Substitutions in a nanobody against a CPCC family cysteine-rich protein

The target is a CPCC family cysteine-rich protein from Alphaproteobacteria, and the sequence used may be a single domain of it.

Target sequence, numbered from its first residue: MNLQLCPCCQLPTLEQRNRFDVCVVCFWEDDSQDDPHADEVWHGPNGDYSLARARQNFANHFHMYDAGKGIPEVEFPSAARKRLLGYVQSNSTQINGAKLAALIEDWHER

Starting nanobody, also numbered straight through from its first residue: DVQLQASGGGSVQAGGSLRLSCVASQNILRYTMIGWYRQVPGSQRERVALIIFDGFDLAGSVEGRFTISRDNAKNSIYLQMNNLKPEDSAVYYCRALGRRNYWGQGTQVTVSS

Every structure and every binding effect described here was computed, not measured.

The isoleucine 52 to valine variant, altered in CDR2 (the second of the nanobody's three binding loops), was predicted to bind the target far better than the starting design, and it became the running best. Ile52 had rested against the target's Tyr65 and Ile71, whereas Val52 lay against Glu73. Met33 of the binder gained contact with the target's Trp107, but Gln44 lost Phe20 and Arg47 lost its contacts with Pro45. This exchange does not explain so large a gain.

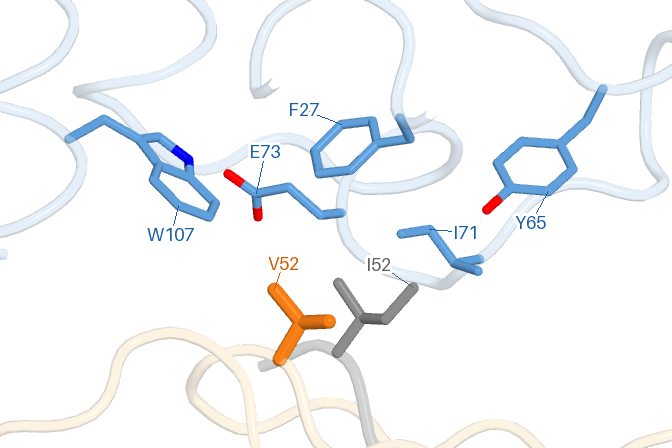
Isoleucine 52 to valine, with the old side chain in gray, the new one in orange and target residues Phe27, Tyr65, Ile71, Glu73 and Trp107 in blue. Throughout, dashed lines are the polar contacts of just the one model drawn; the description keeps to bonds found in a majority of the models.

With leucine 50 to phenylalanine in place, also in CDR2, predicted binding fell, and the running best was kept. Leu50 had made a greasy contact with the target's Ile71, and Phe50 held no lasting contact. Nearby, Met33 lost Val22, Phe27 and Trp107. The larger ring was perhaps too bulky for this spot.

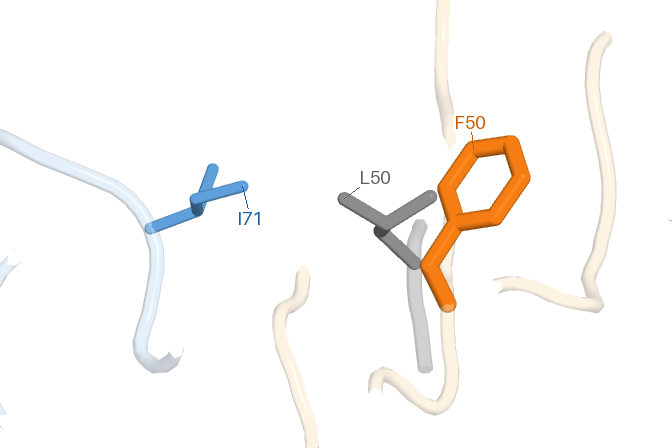
Leucine 50 to phenylalanine, near target residue Ile71.

Put simply, arginine 95 to lysine, in CDR3, was predicted to make the binder stick to the target much less tightly, so it was not carried forward. Arg95 had formed a salt bridge with the target's Glu29 and a hydrogen bond to the backbone of Phe20. Lys95 kept the positive charge but neither bond, and was left with a faint touch on Phe20. Thr32 also lost Trp107. Charge alone was apparently not enough here.

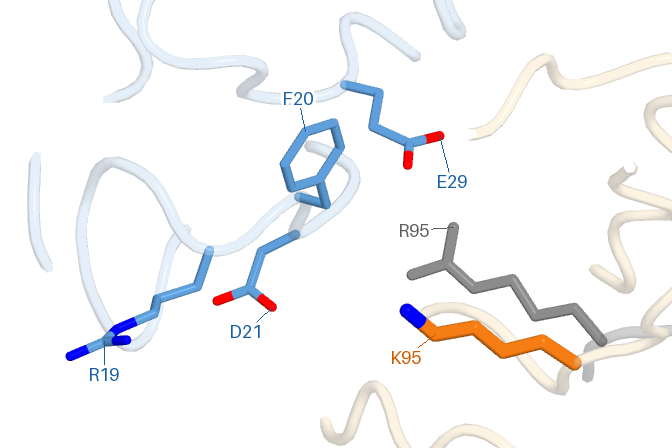
Arginine 95 to lysine, near target residues Arg19, Phe20, Asp21 and Glu29.

The glycine 55 to tyrosine variant, in CDR2, probably binds much less strongly, by the same predictions, and the running best stood. Gly55 had only grazed the target's Pro72. The model of the tyrosine version was too uncertain to read contacts from, so the cause stays open, though a large side chain replacing none at all may have been hard to accommodate.

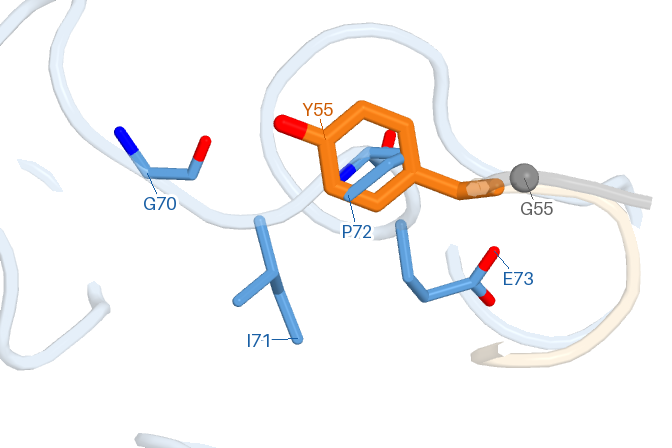
Glycine 55 to tyrosine, laid onto the earlier design's pose, near target residues Gly70, Ile71, Pro72 and Glu73.

A note on phenylalanine 53 to glycine (CDR2) combined with asparagine 101 to serine (CDR3): the pair was predicted to weaken affinity greatly, and it was dropped. Phe53 had covered the target's Glu73, Ser78, Trp107 and Arg110, and Asn101 had hydrogen-bonded to Asp21. Neither replacement held a lasting contact, and the binder shifted on the target. Glycine has no side chain with which to replace the aromatic surface, but the pair cannot show how much each substitution cost.

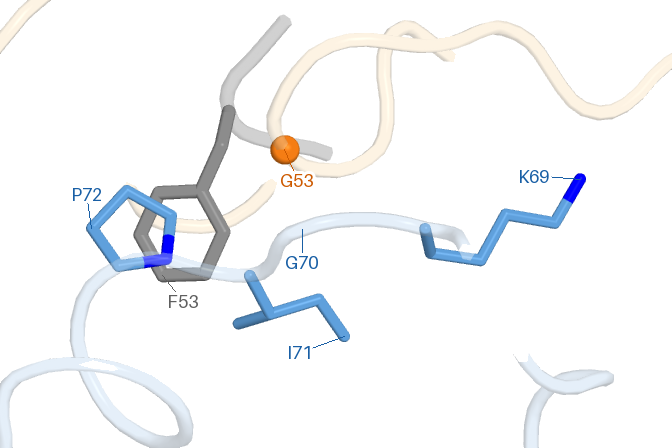
Phenylalanine 53 to glycine, with the old binder laid onto the new pose, near target residues Lys69, Gly70, Ile71 and Pro72.

The aspartate 57 to phenylalanine variant, in CDR2, was predicted to bind the target worse, leaving the running best unchanged. Asp57 had rested against the target's Ile71, while Phe57 just brushed Pro72. Elsewhere, Thr32 lost its hydrogen bond to His108 and Met33 lost Val22, although Gln44 regained Phe20. The added greasy surface evidently found little to cover.

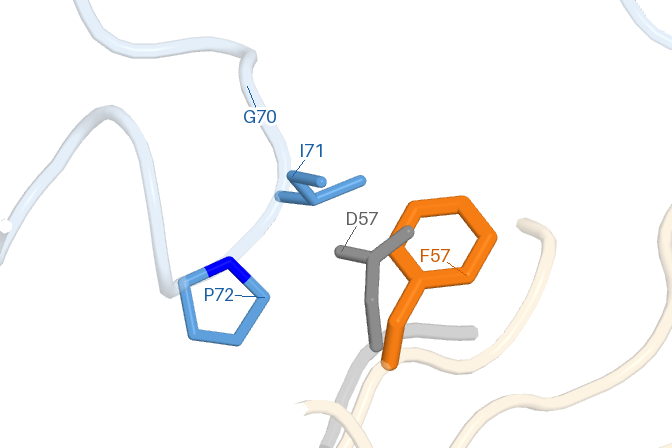
Aspartate 57 to phenylalanine, near target residues Gly70, Ile71 and Pro72.

With valine 52 to arginine in place, predicted binding fell sharply, and valine stayed in the running best. Val52 had touched the target's Glu73. Arg52 instead sat beside Lys69, in a different overall pose. Two positive charges so close together would be expected to repel.

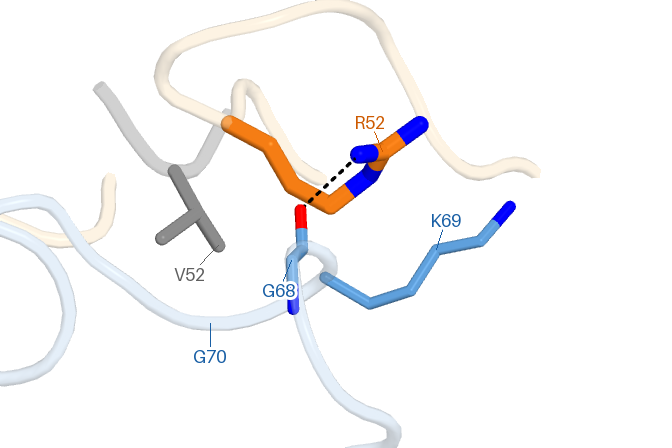
Valine 52 to arginine, with the old binder laid onto the new pose, near target residues Gly68, Lys69 and Gly70.

Put simply, arginine 95 to methionine was predicted to make the binder stick to the target less tightly, and it was not kept. Met95 held no lasting contact, so the salt bridge with the target's Glu29 and the bond to the Phe20 backbone both vanished. Arg99 also lost its salt bridge with Glu109. An uncharged side chain cannot pair with Glu29, but the contacts do not show why the loss was smaller than with lysine.

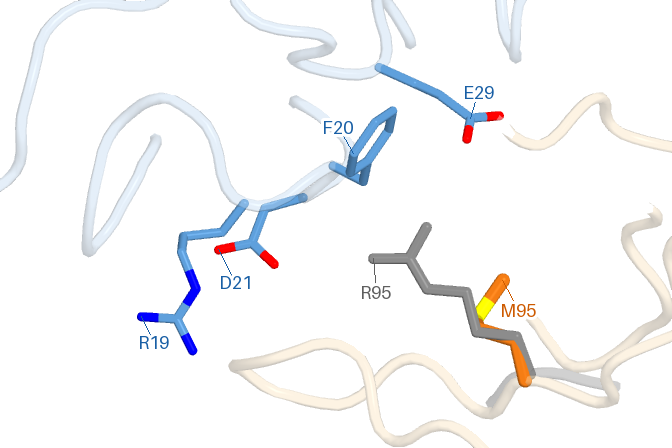
Arginine 95 to methionine, near target residues Arg19, Phe20, Asp21 and Glu29.

The variant joining threonine 32 to leucine (CDR1) with phenylalanine 53 to proline (CDR2) probably binds much less strongly, according to the predictions, and was set aside. Thr32 had touched the target's Trp107, His108 and Arg110 and hydrogen-bonded to His108, while Phe53 had covered Glu73, Ser78, Trp107 and Arg110. The new pose was too uncertain to show what replaced these contacts. Leucine's side chain cannot hydrogen-bond and proline is not aromatic, but their shares of the loss are unknown.

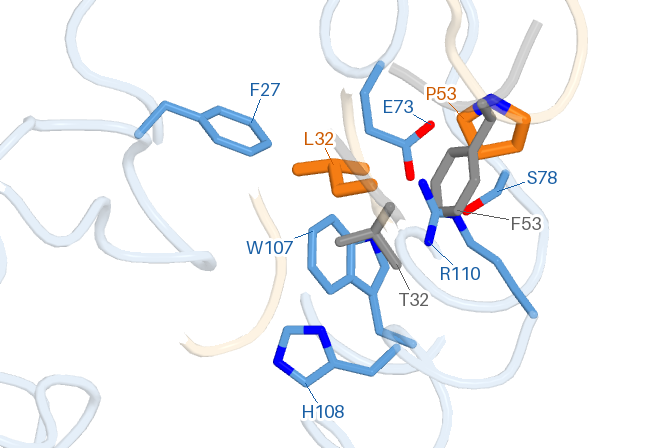
Threonine 32 to leucine and phenylalanine 53 to proline, near target residues Phe27, Glu73, Ser78, Trp107, His108 and Arg110.

A note on glycine 98 to arginine, in CDR3: it was predicted to improve affinity for the target, and it became the running best. Gly98 had barely reached His108. Arg98 formed salt bridges with the target's Glu105 and Glu109 and lay against His108, with hydrogen bonds there as well. Arg99 exchanged its salt bridge with Glu109 for one with Glu15, and Arg95 lost its bond to the Phe20 backbone. A positive side chain plausibly suits this acidic patch.

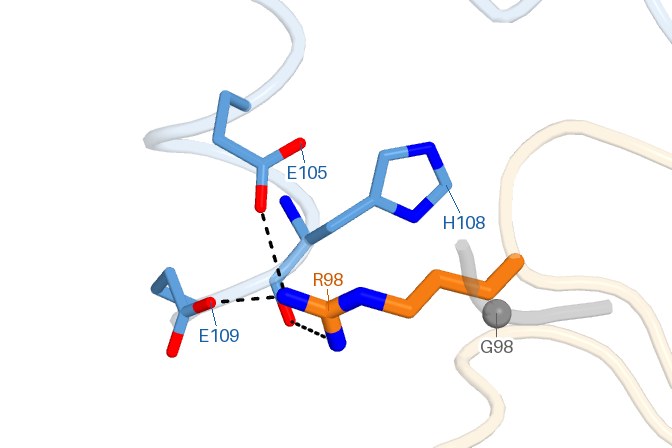
Glycine 98 to arginine, near target residues Glu105, His108 and Glu109.

The variant combining valine 52 to leucine with phenylalanine 56 to proline, both in CDR2, was predicted to bind the target far worse, and the running best remained. Val52 had rested against the target's Glu73 and Trp107, and Phe56 had only skimmed Pro72. With no reliable pose for the variant, the contacts neither explain the drop nor divide it between the two substitutions.

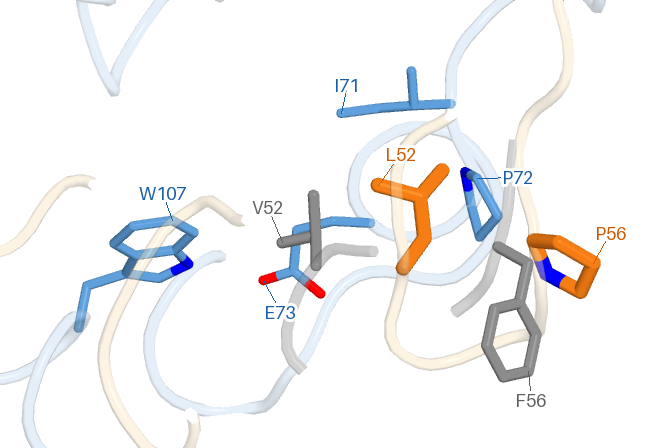
Valine 52 to leucine and phenylalanine 56 to proline, laid onto the earlier design's pose, near target residues Ile71, Pro72, Glu73 and Trp107.

With threonine 32 to asparagine and arginine 98 to serine in place, predicted binding stayed about level, and the pair was not adopted. Asn32 kept contact with the target's Trp107 and hydrogen-bonded to its backbone and to Arg110. Ser98 lost both salt bridges, keeping a hydrogen bond from its own backbone to His108. Arg95 regained the Phe20 backbone and Arg99 moved onto Glu105 and His108. These gains may have offset the lost charge pairs.

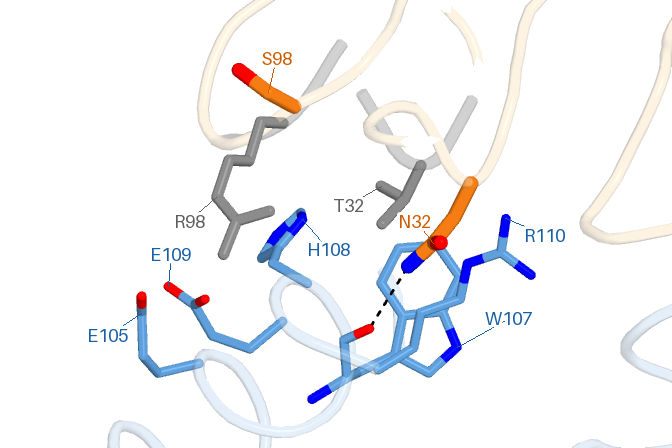
Threonine 32 to asparagine and arginine 98 to serine, near target residues Glu105, Trp107, His108, Glu109 and Arg110.

Put simply, arginine 95 to glutamate with leucine 97 to isoleucine, both in CDR3, was predicted to make the binder stick to the target much less tightly, and it was rejected. Arg95's salt bridge with the target's Glu29 gave way to two negative charges side by side, which should repel. Ile97 scarcely met Val22, where Leu97 had rested firmly. The two effects were not separated.

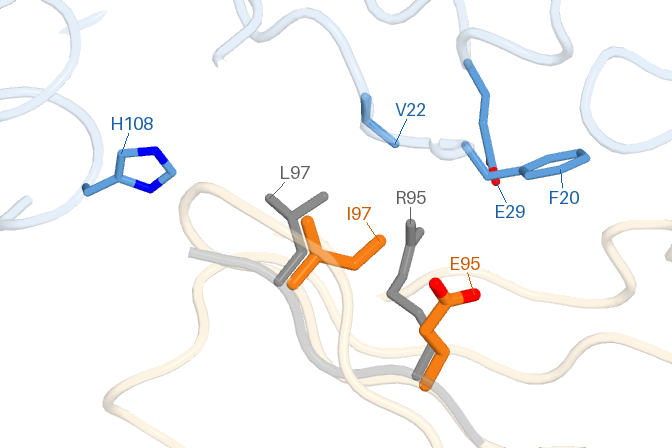
Arginine 95 to glutamate and leucine 97 to isoleucine, near target residues Phe20, Val22, Glu29 and His108.

The threonine 32 to serine variant probably binds about as strongly, on the predictions, and the running best was left as it was. Ser32 still touched the target's Trp107 and still hydrogen-bonded to His108. Met33 lost Phe27 and Arg99 lost its salt bridge with Glu15. Serine's similar size and polarity likely explain the small effect.

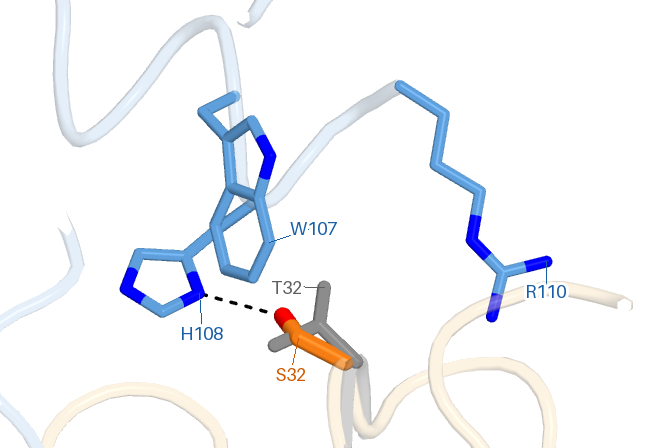
Threonine 32 to serine, near target residues Trp107, His108 and Arg110.

A note on valine 52 to tryptophan with phenylalanine 53 to lysine, neighbors in CDR2: the pair was predicted to weaken affinity greatly, and it was not kept. Val52 had touched the target's Glu73 and Trp107, and Phe53 had covered those two and Arg110. The variant's pose was too uncertain to interpret. Lysine near Arg110 could bring like charges together, but the pair leaves the cause unsettled.

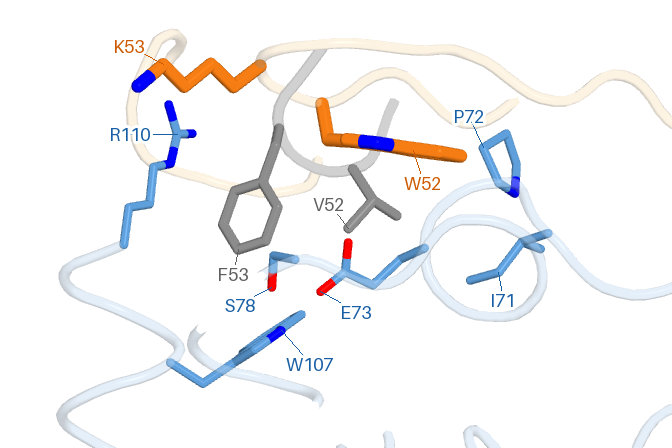
Valine 52 to tryptophan and phenylalanine 53 to lysine, laid onto the earlier design's pose, near target residues Ile71, Pro72, Glu73, Ser78, Trp107 and Arg110.

The arginine 95 to histidine variant was predicted to bind the target far worse, so arginine was retained. His95 lay against the target's Val22 and made no salt bridge with Glu29. Some contacts appeared elsewhere, including Leu97 with Val24, but Val52 lost Trp107 and Asp57 lost Ile71. Losing the charge pair with Glu29 is the likeliest reason.

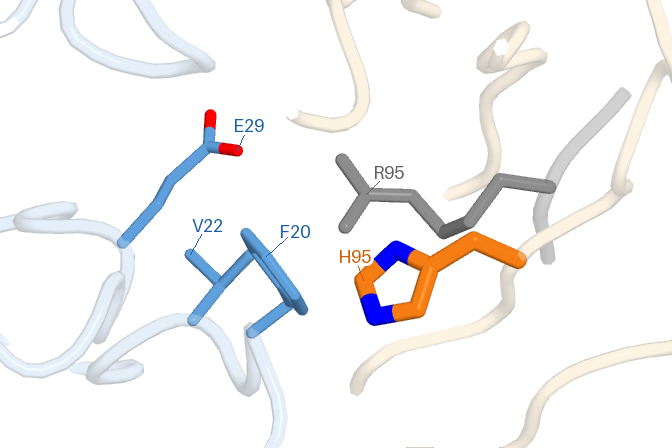
Arginine 95 to histidine, near target residues Phe20, Val22 and Glu29.

With arginine 99 to tryptophan and asparagine 101 to serine in place, both in CDR3, predicted binding rose, and the pair became the running best. Arg99 had formed salt bridges with the target's Glu15 and Glu105. Trp99 spread over Met1, Leu3, Glu15, Ala101, Ile104 and His108 and hydrogen-bonded to Glu105. Ser101 kept its bonds to Asp21 and the Phe20 backbone but lost the one to the Arg19 backbone. The broad aromatic surface may have helped, though the pair was not split.

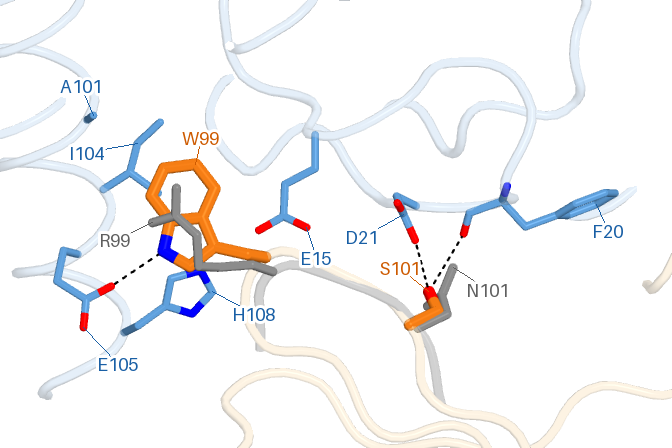
Arginine 99 to tryptophan and asparagine 101 to serine, near target residues Glu15, Phe20, Asp21, Ala101, Ile104, Glu105 and His108.

This last variant was the overall best, predicted to bind far better than the starting design. It carries valine 52, arginine 98, tryptophan 99 and serine 101.

Final nanobody sequence: DVQLQASGGGSVQAGGSLRLSCVASQNILRYTMIGWYRQVPGSQRERVALIVFDGFDLAGSVEGRFTISRDNAKNSIYLQMNNLKPEDSAVYYCRALRWRSYWGQGTQVTVSS

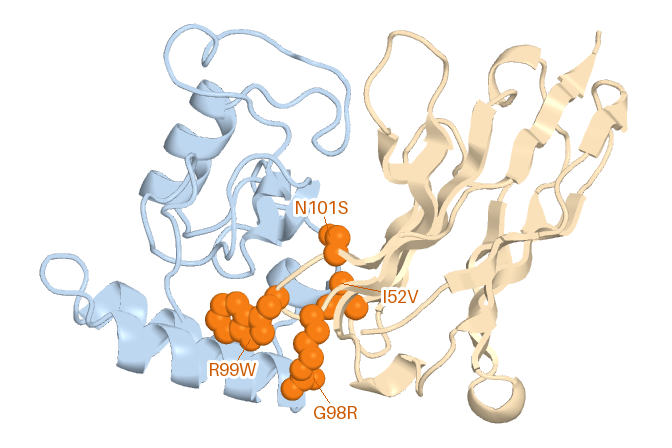
The whole final complex, with the target in pale blue, the binder in pale orange and the side chains that differ from the start as orange spheres.

For this target, the predictions most clearly favor arginine at position 95, facing Glu29. Lysine, methionine and histidine each did worse alone, as did glutamate alongside a second substitution. Position 52 favors a small, greasy valine: isoleucine was weaker and arginine much weaker, while leucine and tryptophan failed only in pairs. Leucine at 50 and aspartate at 57 outdid phenylalanine, and glycine at 55 outdid tyrosine.

Phenylalanine at 53, covering Glu73, Trp107 and Arg110, also looks valuable, but every replacement came with another substitution. Position 32 appears to want a small polar residue, since serine matched threonine. Arginine at 98 beat glycine, yet serine there, paired with asparagine 32, held level, so its salt bridges may be replaceable. Tryptophan at 99 seems to suit the mixed greasy and polar surface around Ile104 and Glu105, and serine at 101 is acceptable beside it, though neither was tested alone.

The predictions advise against negative charge facing Glu29, positive charge near Lys69, and bulk at positions 50 and 55.